# Nanobody design against a Chloroflexota MerR family transcriptional regulator

Target sequence: MYLTMQEVAELTGISAYTIRFYEKSGILPRIERSESGIRRFSEADVACLRYIADFKKTGMALEDIAPLIAEISRYGCILNKYEQGEATEQSVIKRYQLLREQQQRLLEQRENLDRMLAEVGRKLERYERHFAAQSALAASGASAKESIER

Starting nanobody, numbered sequentially along the chain: QVQLVESGGGLVQPGGSLRLSCAASGSNFRYSDMGWYRQAPGKQRELVAHITDQGGAIYADSVKGRFTISRDNAKNTVYLQMNSLKPEDTAVYYCNETSYGGGYLFGSADGAGGSWGQGTQVTVSS

Predicted starting complex, target first:
């Protein structure tokens, strides 16, 4: 099945401008075109776009994402290719090491986000206590009338 | 192993509405794509609607503006709201679960996590 640019943008939430930029920059492989010149996005092209968007959400720069996409999305399963004689044991080991390194980077980012969430949560609790106190004071009618006398 | 159970089909008059549900079990539903397909007698199974794990959706041209796909990740359930039903919407409707990691989003070939329900019949007849 093939998708139009509009369908891809609606499905992925990635603007047509950004998709064209990814294609021109080489991060996304060149998209096939129909005989009339209209882009035809394969399911693999859409998967690539979604990987790029997901890694961008982690704060990774595009230059760091590109080699990862080339390794993760290009081969559905390197082990199947190895069993078919289309990949070497050395290439399987290299792919495994790359994926382990990316796993560690993602785990570190998750730890950093967890720390930030805890910090933001603590600050929000302080504000919520303040708002609760102000609401209770307003409900009693004490703050406005007592301020006027003083 | 993923199990998908469709419900909500039935007989309805033209112009009527139905809401299909698909409950998923044994899956990582939150990170899965979900879809509705249909197959009329003697025809090929066709995509009706597809929704990503993040809520992006596409529709077949024949149902745009009439059907809405949605999902509830807390209930592991995907829905198809079908309005303004026509006799040509008569088919068995199938729920599908896939992931984008295998490059097969729409159940057209084996992809990682691809699973199908047993289907629910929708009949639109006057």
């Amino acid at each position: 099945m093939y998708l139009t640019m509009q369908e891809v943008a609606e499905l992925t939430g990635i603007s047509a401008y950004t998709i064209r930029f990814y294609e021109k920059s080489g991060i996304l492989p060149r998209i096939e075109r129909s005989e009339s010149g209209i882009r035809r996005f394969s399911e693999a092209d859409v998967a690539c776009l979604r990987y790029i968007a997901d890694f961008k959400k982690t704060g990774m720069a595009l230059e760091d994402i590109a080699p990862l996409i080339a390794e993760i999305s290009r081969y559905g399963c390197i082990l199947n290719k190895y069993e078919q004689g289309e990949a070497t044991e050395q290439s399987v080991i290299k792919r495994y090491q790359l994926l382990r390194e990316q796993q560690q980077r993602l785990l570190e980012q998750r730890e950093n986000l967890d720390r930030m969430l805890a910090e933001v949560g603590r600050k929000l609790e302080r504000y919520e206590r303040h708002f609760a106190a102000q609401s209770a004071l307003a409900a009693s009618g004490a703050s406005a009338k007592e301020s006027i006398e003083r | 192993q993923v199990q998908l159970v469709e419900s909500g089909g039935g007989l309805v008059q033209p112009g009527g509405s139905l809401r299909l549900s698909c409950a998923a079990s044994g899956s990582n539903f939150r990170y899965s794509d979900m879809g509705w397909y249909r197959q009329a007698p003697g025809k090929q199974r066709e995509l009706v609607a597809h929704i990503t794990d993040q809520g992006g959706a596409i529709y077949a041209d024949s149902v745009k503006g009439r059907f809405t796909i949605s999902r509830d990740n807390a209930k592991n359930t995907v829905y198809l709201q079908m309005n303004s039903l026509k006799p040509e919407d008569t088919a068995v409707y199938y729920c599908n679960e896939t992931s984008y990691g295998g490059g097969y989003l729409f159940g057209s070939a084996d992809g990682a996590g691809g699973s199908w329900g047993q289907g629910t019949q929708v009949t639109v007849s006057s």

Everything said here about structures and binding comes from computational prediction, not measurement.

## CDR3 and the target helix bearing E43 and R50

The first mutant makes G103K and Y104G in the starting design, our initial template. These CDR3 residues only graze target A44 and E43, respectively. Predicted affinity is essentially unchanged, and the template stays. K103 finds no lasting partner and G104 still brushes target E43, while binder F106 adds packing on target L11 and a backbone hydrogen bond to E43. Neither mutated side chain seems important in this pose.

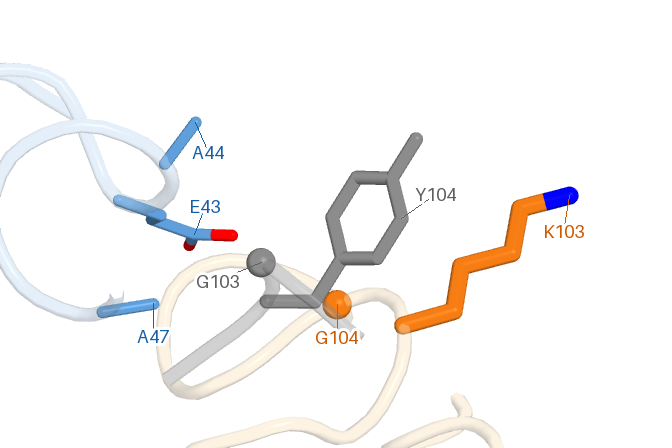
G103K and Y104G near target E43, A44 and A47, with old side chains gray, new ones orange and target residues blue. Only one of the repeated predictions is pictured each time, with dashes for its possible hydrogen bonds; the text follows the consensus of the predictions, so the two can differ.

Next come A57T and Y100L. Binder A57 skims target E10 and L11, while Y100 lies against target R50 and Y51 and hydrogen-bonds to D54. The mutant scores below the template, with no reliable pose. Leucine lacks both the ring and the hydroxyl, a plausible cause.

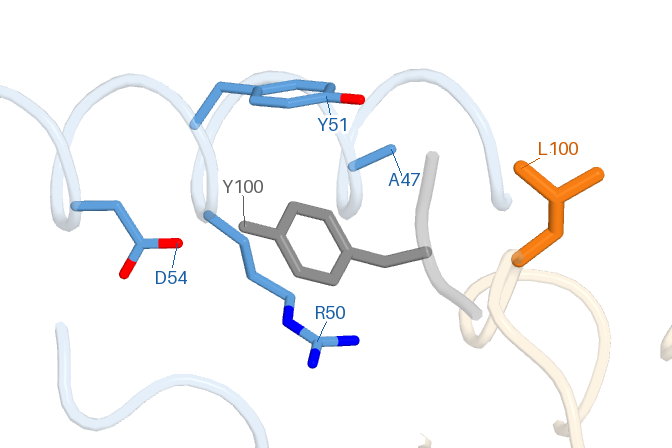
Y100L beside target A47, R50, Y51 and D54.

D53A, Y100N, L105K and F106M alter Y100 again, along with D53's salt bridge to target R50, L105's packing on target E43 and V46, and F106's on target M1, L3 and E43. Predicted affinity falls sharply, and the pose is uncertain. Too many contacts are at stake to blame one mutation.

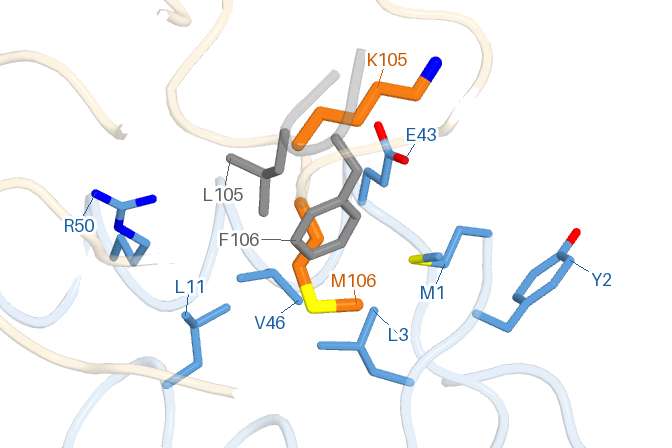
L105K and F106M near target M1, L3, E43 and V46.

F106Y adds a hydroxyl to the ring lying on target M1, L3 and E43, and S108P replaces a serine that grazes E43. The pair is predicted to impair binding and yields no dependable pose. The hydroxyl may suit this partly nonpolar patch poorly, or proline may constrain the loop.

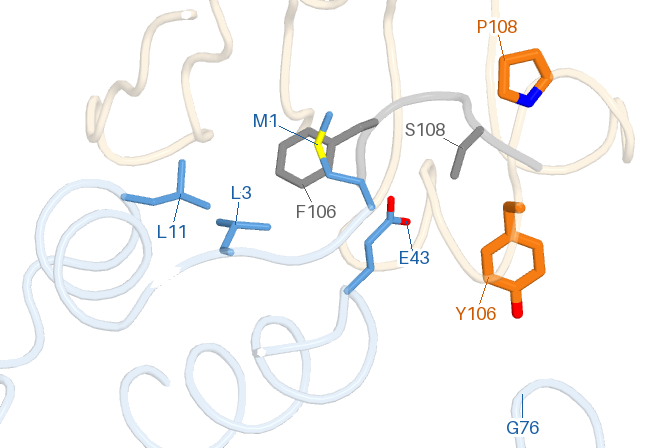
F106Y and S108P near target M1, L3, L11 and E43.

## The target's N-terminal patch and E43

The following mutant combines I58L, L105T, G107S and D110N. Binder I58 rests on target L11 and L105 on target E43 and V46; G107 and D110 have no stable contacts. Predicted affinity rises, and this becomes the template. L58 reaches target M1, L3 and E7, while N110 stays free. Target E43 now hydrogen-bonds with binder T105 and the backbones of S107 and F106, and F106 also meets target L11. Polar partners plausibly suit the carboxylate, though no mutation is tested alone.

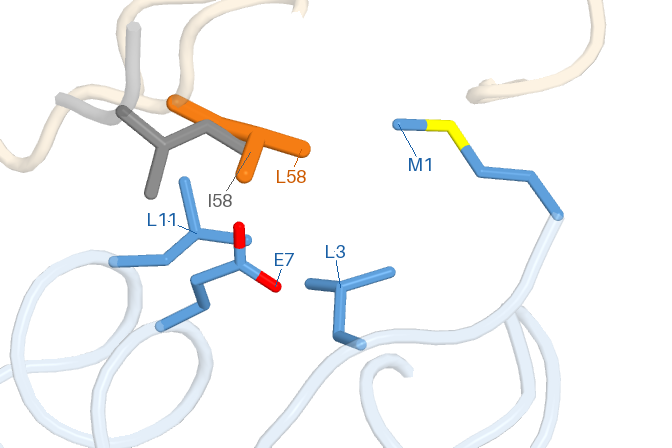
I58L beside target M1, L3, E7 and L11.

Y100G strips the side chain from target R50, Y51 and D54, and T105L replaces the threonine bonded to target E43. This mutant scores below the template. G100 makes no lasting contact, L105 settles on target V46 and R50, and binder F106 loses its L11 packing and E43 bond. Losses at either site could account for the result.

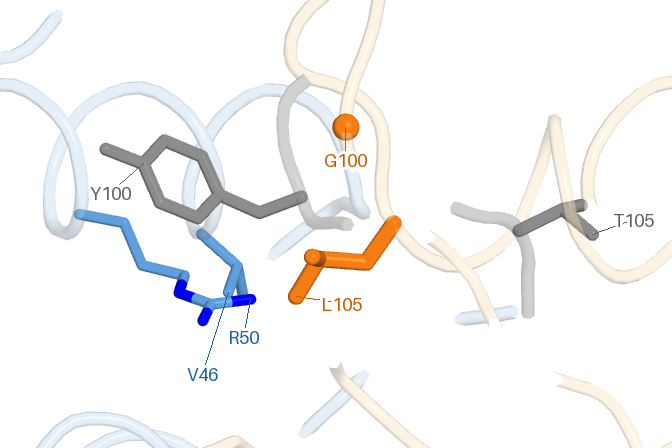
Y100G and T105L with target V46 and R50.

## CDR2 and the surface around target R50

D53Y replaces an aspartate salt-bridged to target R50, and S108G removes a side chain with no stable contact. Together they are predicted to be helpful, and both enter the template. Y53 hydrogen-bonds to target D54 and K57, while binder Y104 gains a hydrogen bond to R50. G108 remains unengaged. Tyrosine's reach and hydroxyl may more than repay the lost salt bridge.

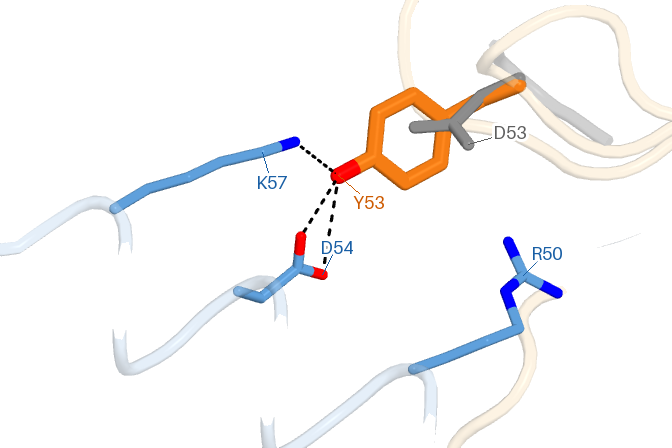
D53Y among target R50, D54 and K57.

Y53L and A57W change that tyrosine, bonded to target D54 and K57, and the alanine skimming target E10 and L11. Predicted affinity falls. L53 only brushes target R50, and although W57 lies against target E10, binder Y104 loses its packing on target V46. The added bulk apparently cannot make up for the missing hydrogen bonds.

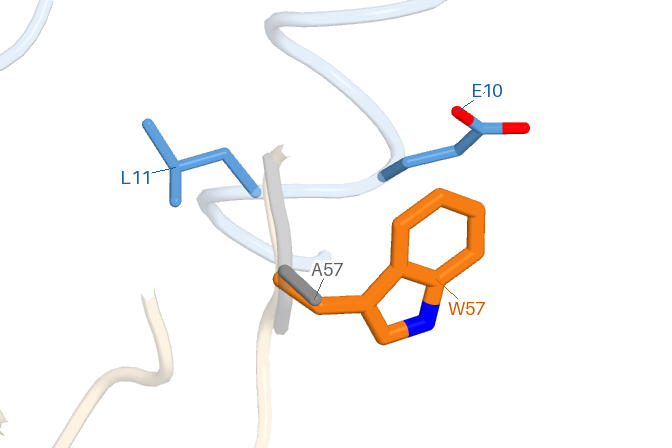
A57W beside target E10 and L11.

T105V and S107A each remove a hydroxyl. Both old residues hydrogen-bond to target E43, and S107 by now also touches target M1. The pair is predicted to be harmful. V105 packs against target E43, V46 and A47 and bonds to E43 through its backbone, but A107 disengages, and binder Y104 loses target V46, A47 and R50. The hydroxyls may help position the whole loop.

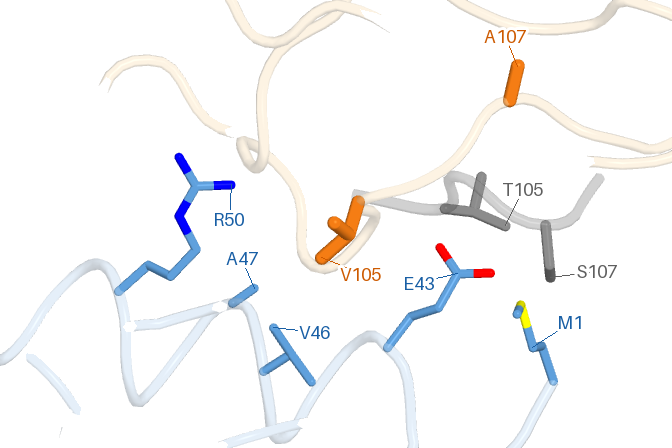
T105V and S107A near target M1, E43, V46 and A47.

T52Q lengthens a residue nestled against target L11 and R50, and G101K puts a charge where glycine grazes target Y51. This mutant scores far below the template and has no trustworthy pose. Glutamine may crowd its site, or lysine may suit the neighborhood of R50 poorly.

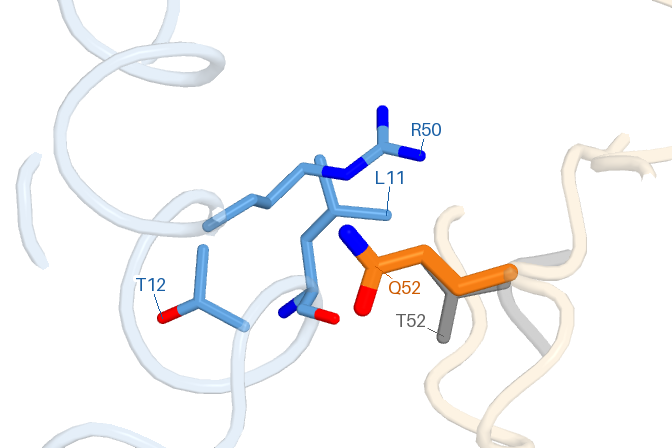
T52Q beside target L11, T12 and R50.

Y53D, A57T, Y100L and Y104F come next. Binder Y53 and Y100 both bond to target D54, A57 skims target E10 and L11, and Y104 covers target V46 and A47 while bonding to R50. Predicted affinity drops. D53 recovers the R50 salt bridge and T57 stays marginal, but L100 disengages. F104 shifts to target L3, L11, E43 and V46, while binder F106 and S107 lose contacts. The tyrosines' hydrogen bonds probably help hold this arrangement.

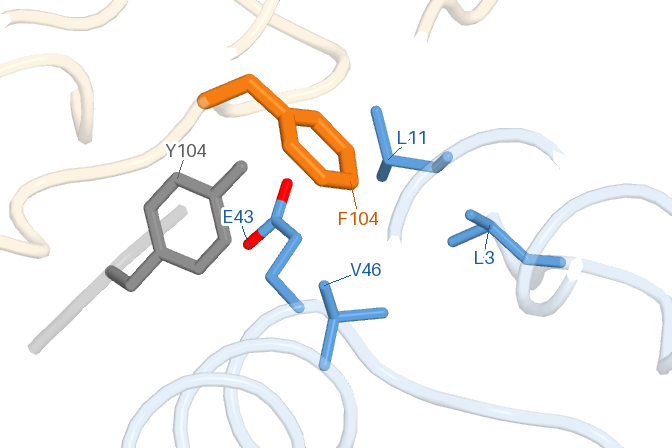
Y104F among target L3, L11, E43 and V46.

## The span from target M1 to Y51

G101M adds a side chain at the glycine grazing target Y51. F106L replaces the ring on target L3, L11 and E43, at a residue whose backbone also bonds to E43. The mutant scores above the template and replaces it. M101 packs against target Y51, and L106 moves to target M1 while keeping the E43 bond. New hydrogen bonds join binder Q54 to target D54, the G102 backbone to target Y51, and S107 to the target M1 backbone. Methionine's flexible, nonpolar chain suits an aromatic face, and leucine may let the loop settle closer.

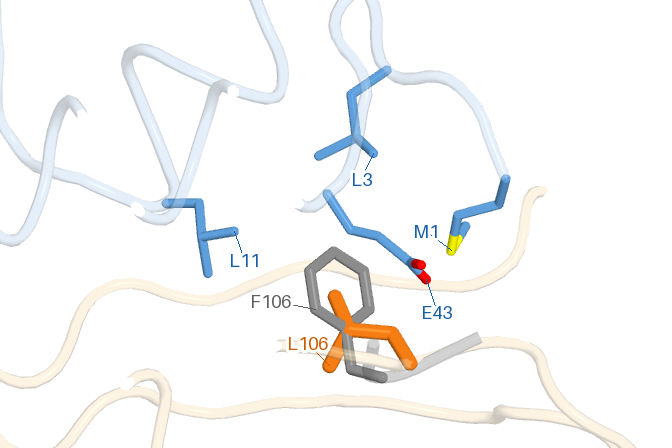
F106L near target M1, L3, L11 and E43.

Y100H and Y104E replace the tyrosines that flank target A47 and bond to target D54 and R50, respectively. They are predicted to impair binding severely, leaving no credible pose. Histidine has a shorter reach, and glutamate would bring charge to a nonpolar patch near target E43; either could be responsible.

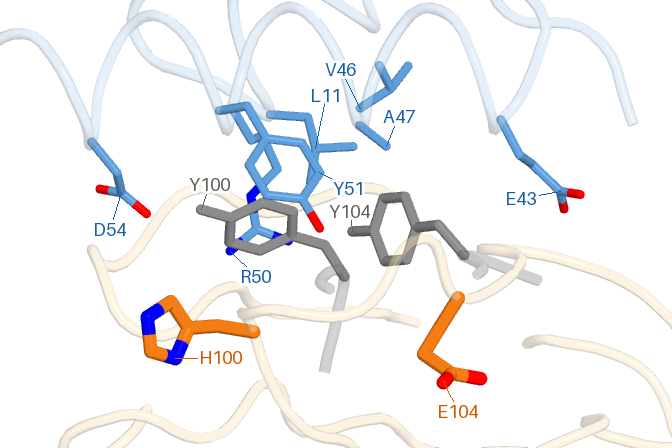
Y100H and Y104E near target V46, A47, R50, Y51 and D54.

Another mutant carries Q54Y, G56Y, L58R and T105L. Binder Q54 bonds to target D54, G56 skims target E10 and L11, L58 covers target L3, E7 and L11, and T105 now only grazes target E43. Predicted affinity falls steeply, and the pose is unresolved. Crowding in CDR2, or arginine's charge against the target leucines, might explain it.

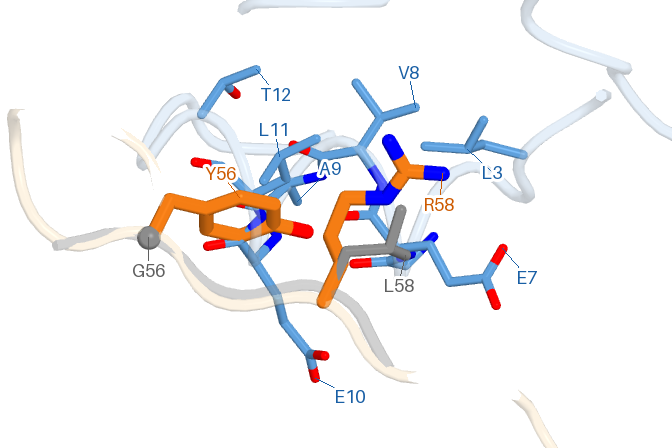
G56Y and L58R near target L3, E7, E10 and L11.

D33E lengthens the CDR1 aspartate salt-bridged to target R50, and L58W enlarges the leucine on target L3, E7 and L11. The mutant scores far below the template, without a convincing pose. Charge and hydrophobicity are broadly preserved, suggesting that size matters at one or both sites.

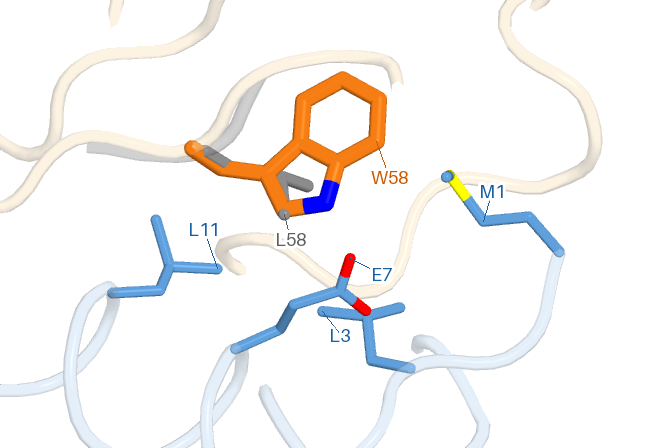
L58W beside target M1, L3, E7 and L11.

G56S and A57Q alter residues skimming target E10 and L11. They accompany T105Q, at the edge of target E43, and L106V, which shortens the leucine that touches target M1 and bonds to E43 through its backbone. The set is predicted to be very harmful. With no reliable pose, the contacts offer no explanation.

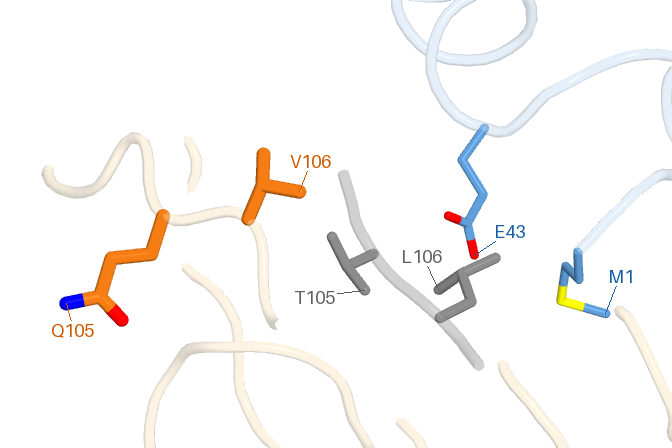
T105Q and L106V near target M1 and E43.

M101G, Y104F, T105F and S107G rework CDR3. M101 rests on target Y51, Y104 engages target V46, A47 and R50, T105 grazes target E43, and S107 links target M1 and E43. Predicted affinity falls a long way. G101 and G107 offer only backbone bonds, to target Y51 and E43. F104 moves to target E43 and F105 to target L11 and V46, while binder Q54, L58 and Y100 each lose a contact. The new aromatic packing seems a poor substitute for the displaced interactions.

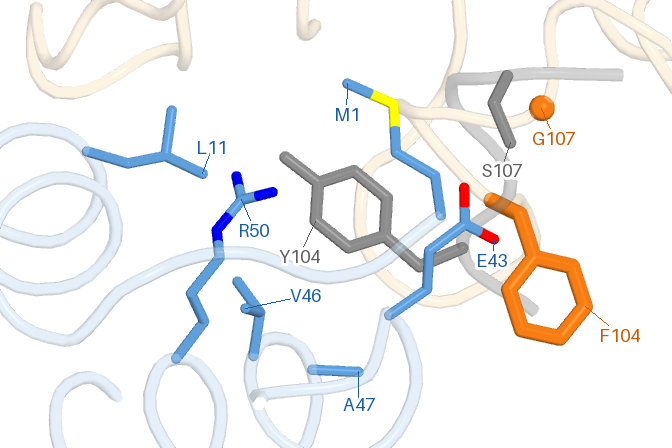
Y104F and S107G near target M1, E43, V46, A47 and R50.

## What this target wants from a binder

The best design carries D53Y, I58L, G101M, L105T, F106L, G107S, S108G and D110N. It scores far above the start, with a confidently predicted interface.

Final sequence: QVQLVESGGGLVQPGGSLRLSCAASGSNFRYSDMGWYRQAPGKQRELVAHITYQGGALYADSVKGRFTISRDNAKNTVYLQMNSLKPEDTAVYYCNETSYMGGYTLSGANGAGGSWGQGTQVTVSS

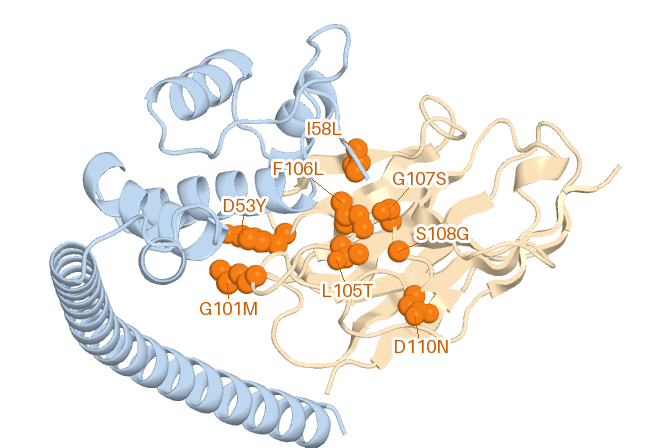
The final complex, target pale blue and nanobody pale orange, with side chains that differ from the start as orange spheres.

The predictions favor surrounding target R50 with a short acid at binder position 33, a compact threonine at 52, and tyrosines at 100 and 104 that combine packing with hydrogen bonding. Target D54 takes polar partners in binder Y53, Q54 and Y100, and target Y51 suits methionine at 101. Target E43 favors hydrogen bonds from binder S107 and the backbone at 106, with a small polar residue at 105.

On the target's M1, L3 and L11 patch, the predictions favor medium-sized aliphatic residues: binder L58, L106 and framework L47. Framework K64 forms a salt bridge with target E7, although binder D61 puts a like charge nearby, a pairing no mutant tests.

The predictions argue against replacing Y100, enlarging positions 33, 52 or 56–58, and stripping hydroxyls from the matured CDR3. Every mutant changes several residues, so these preferences are inferences from combinations.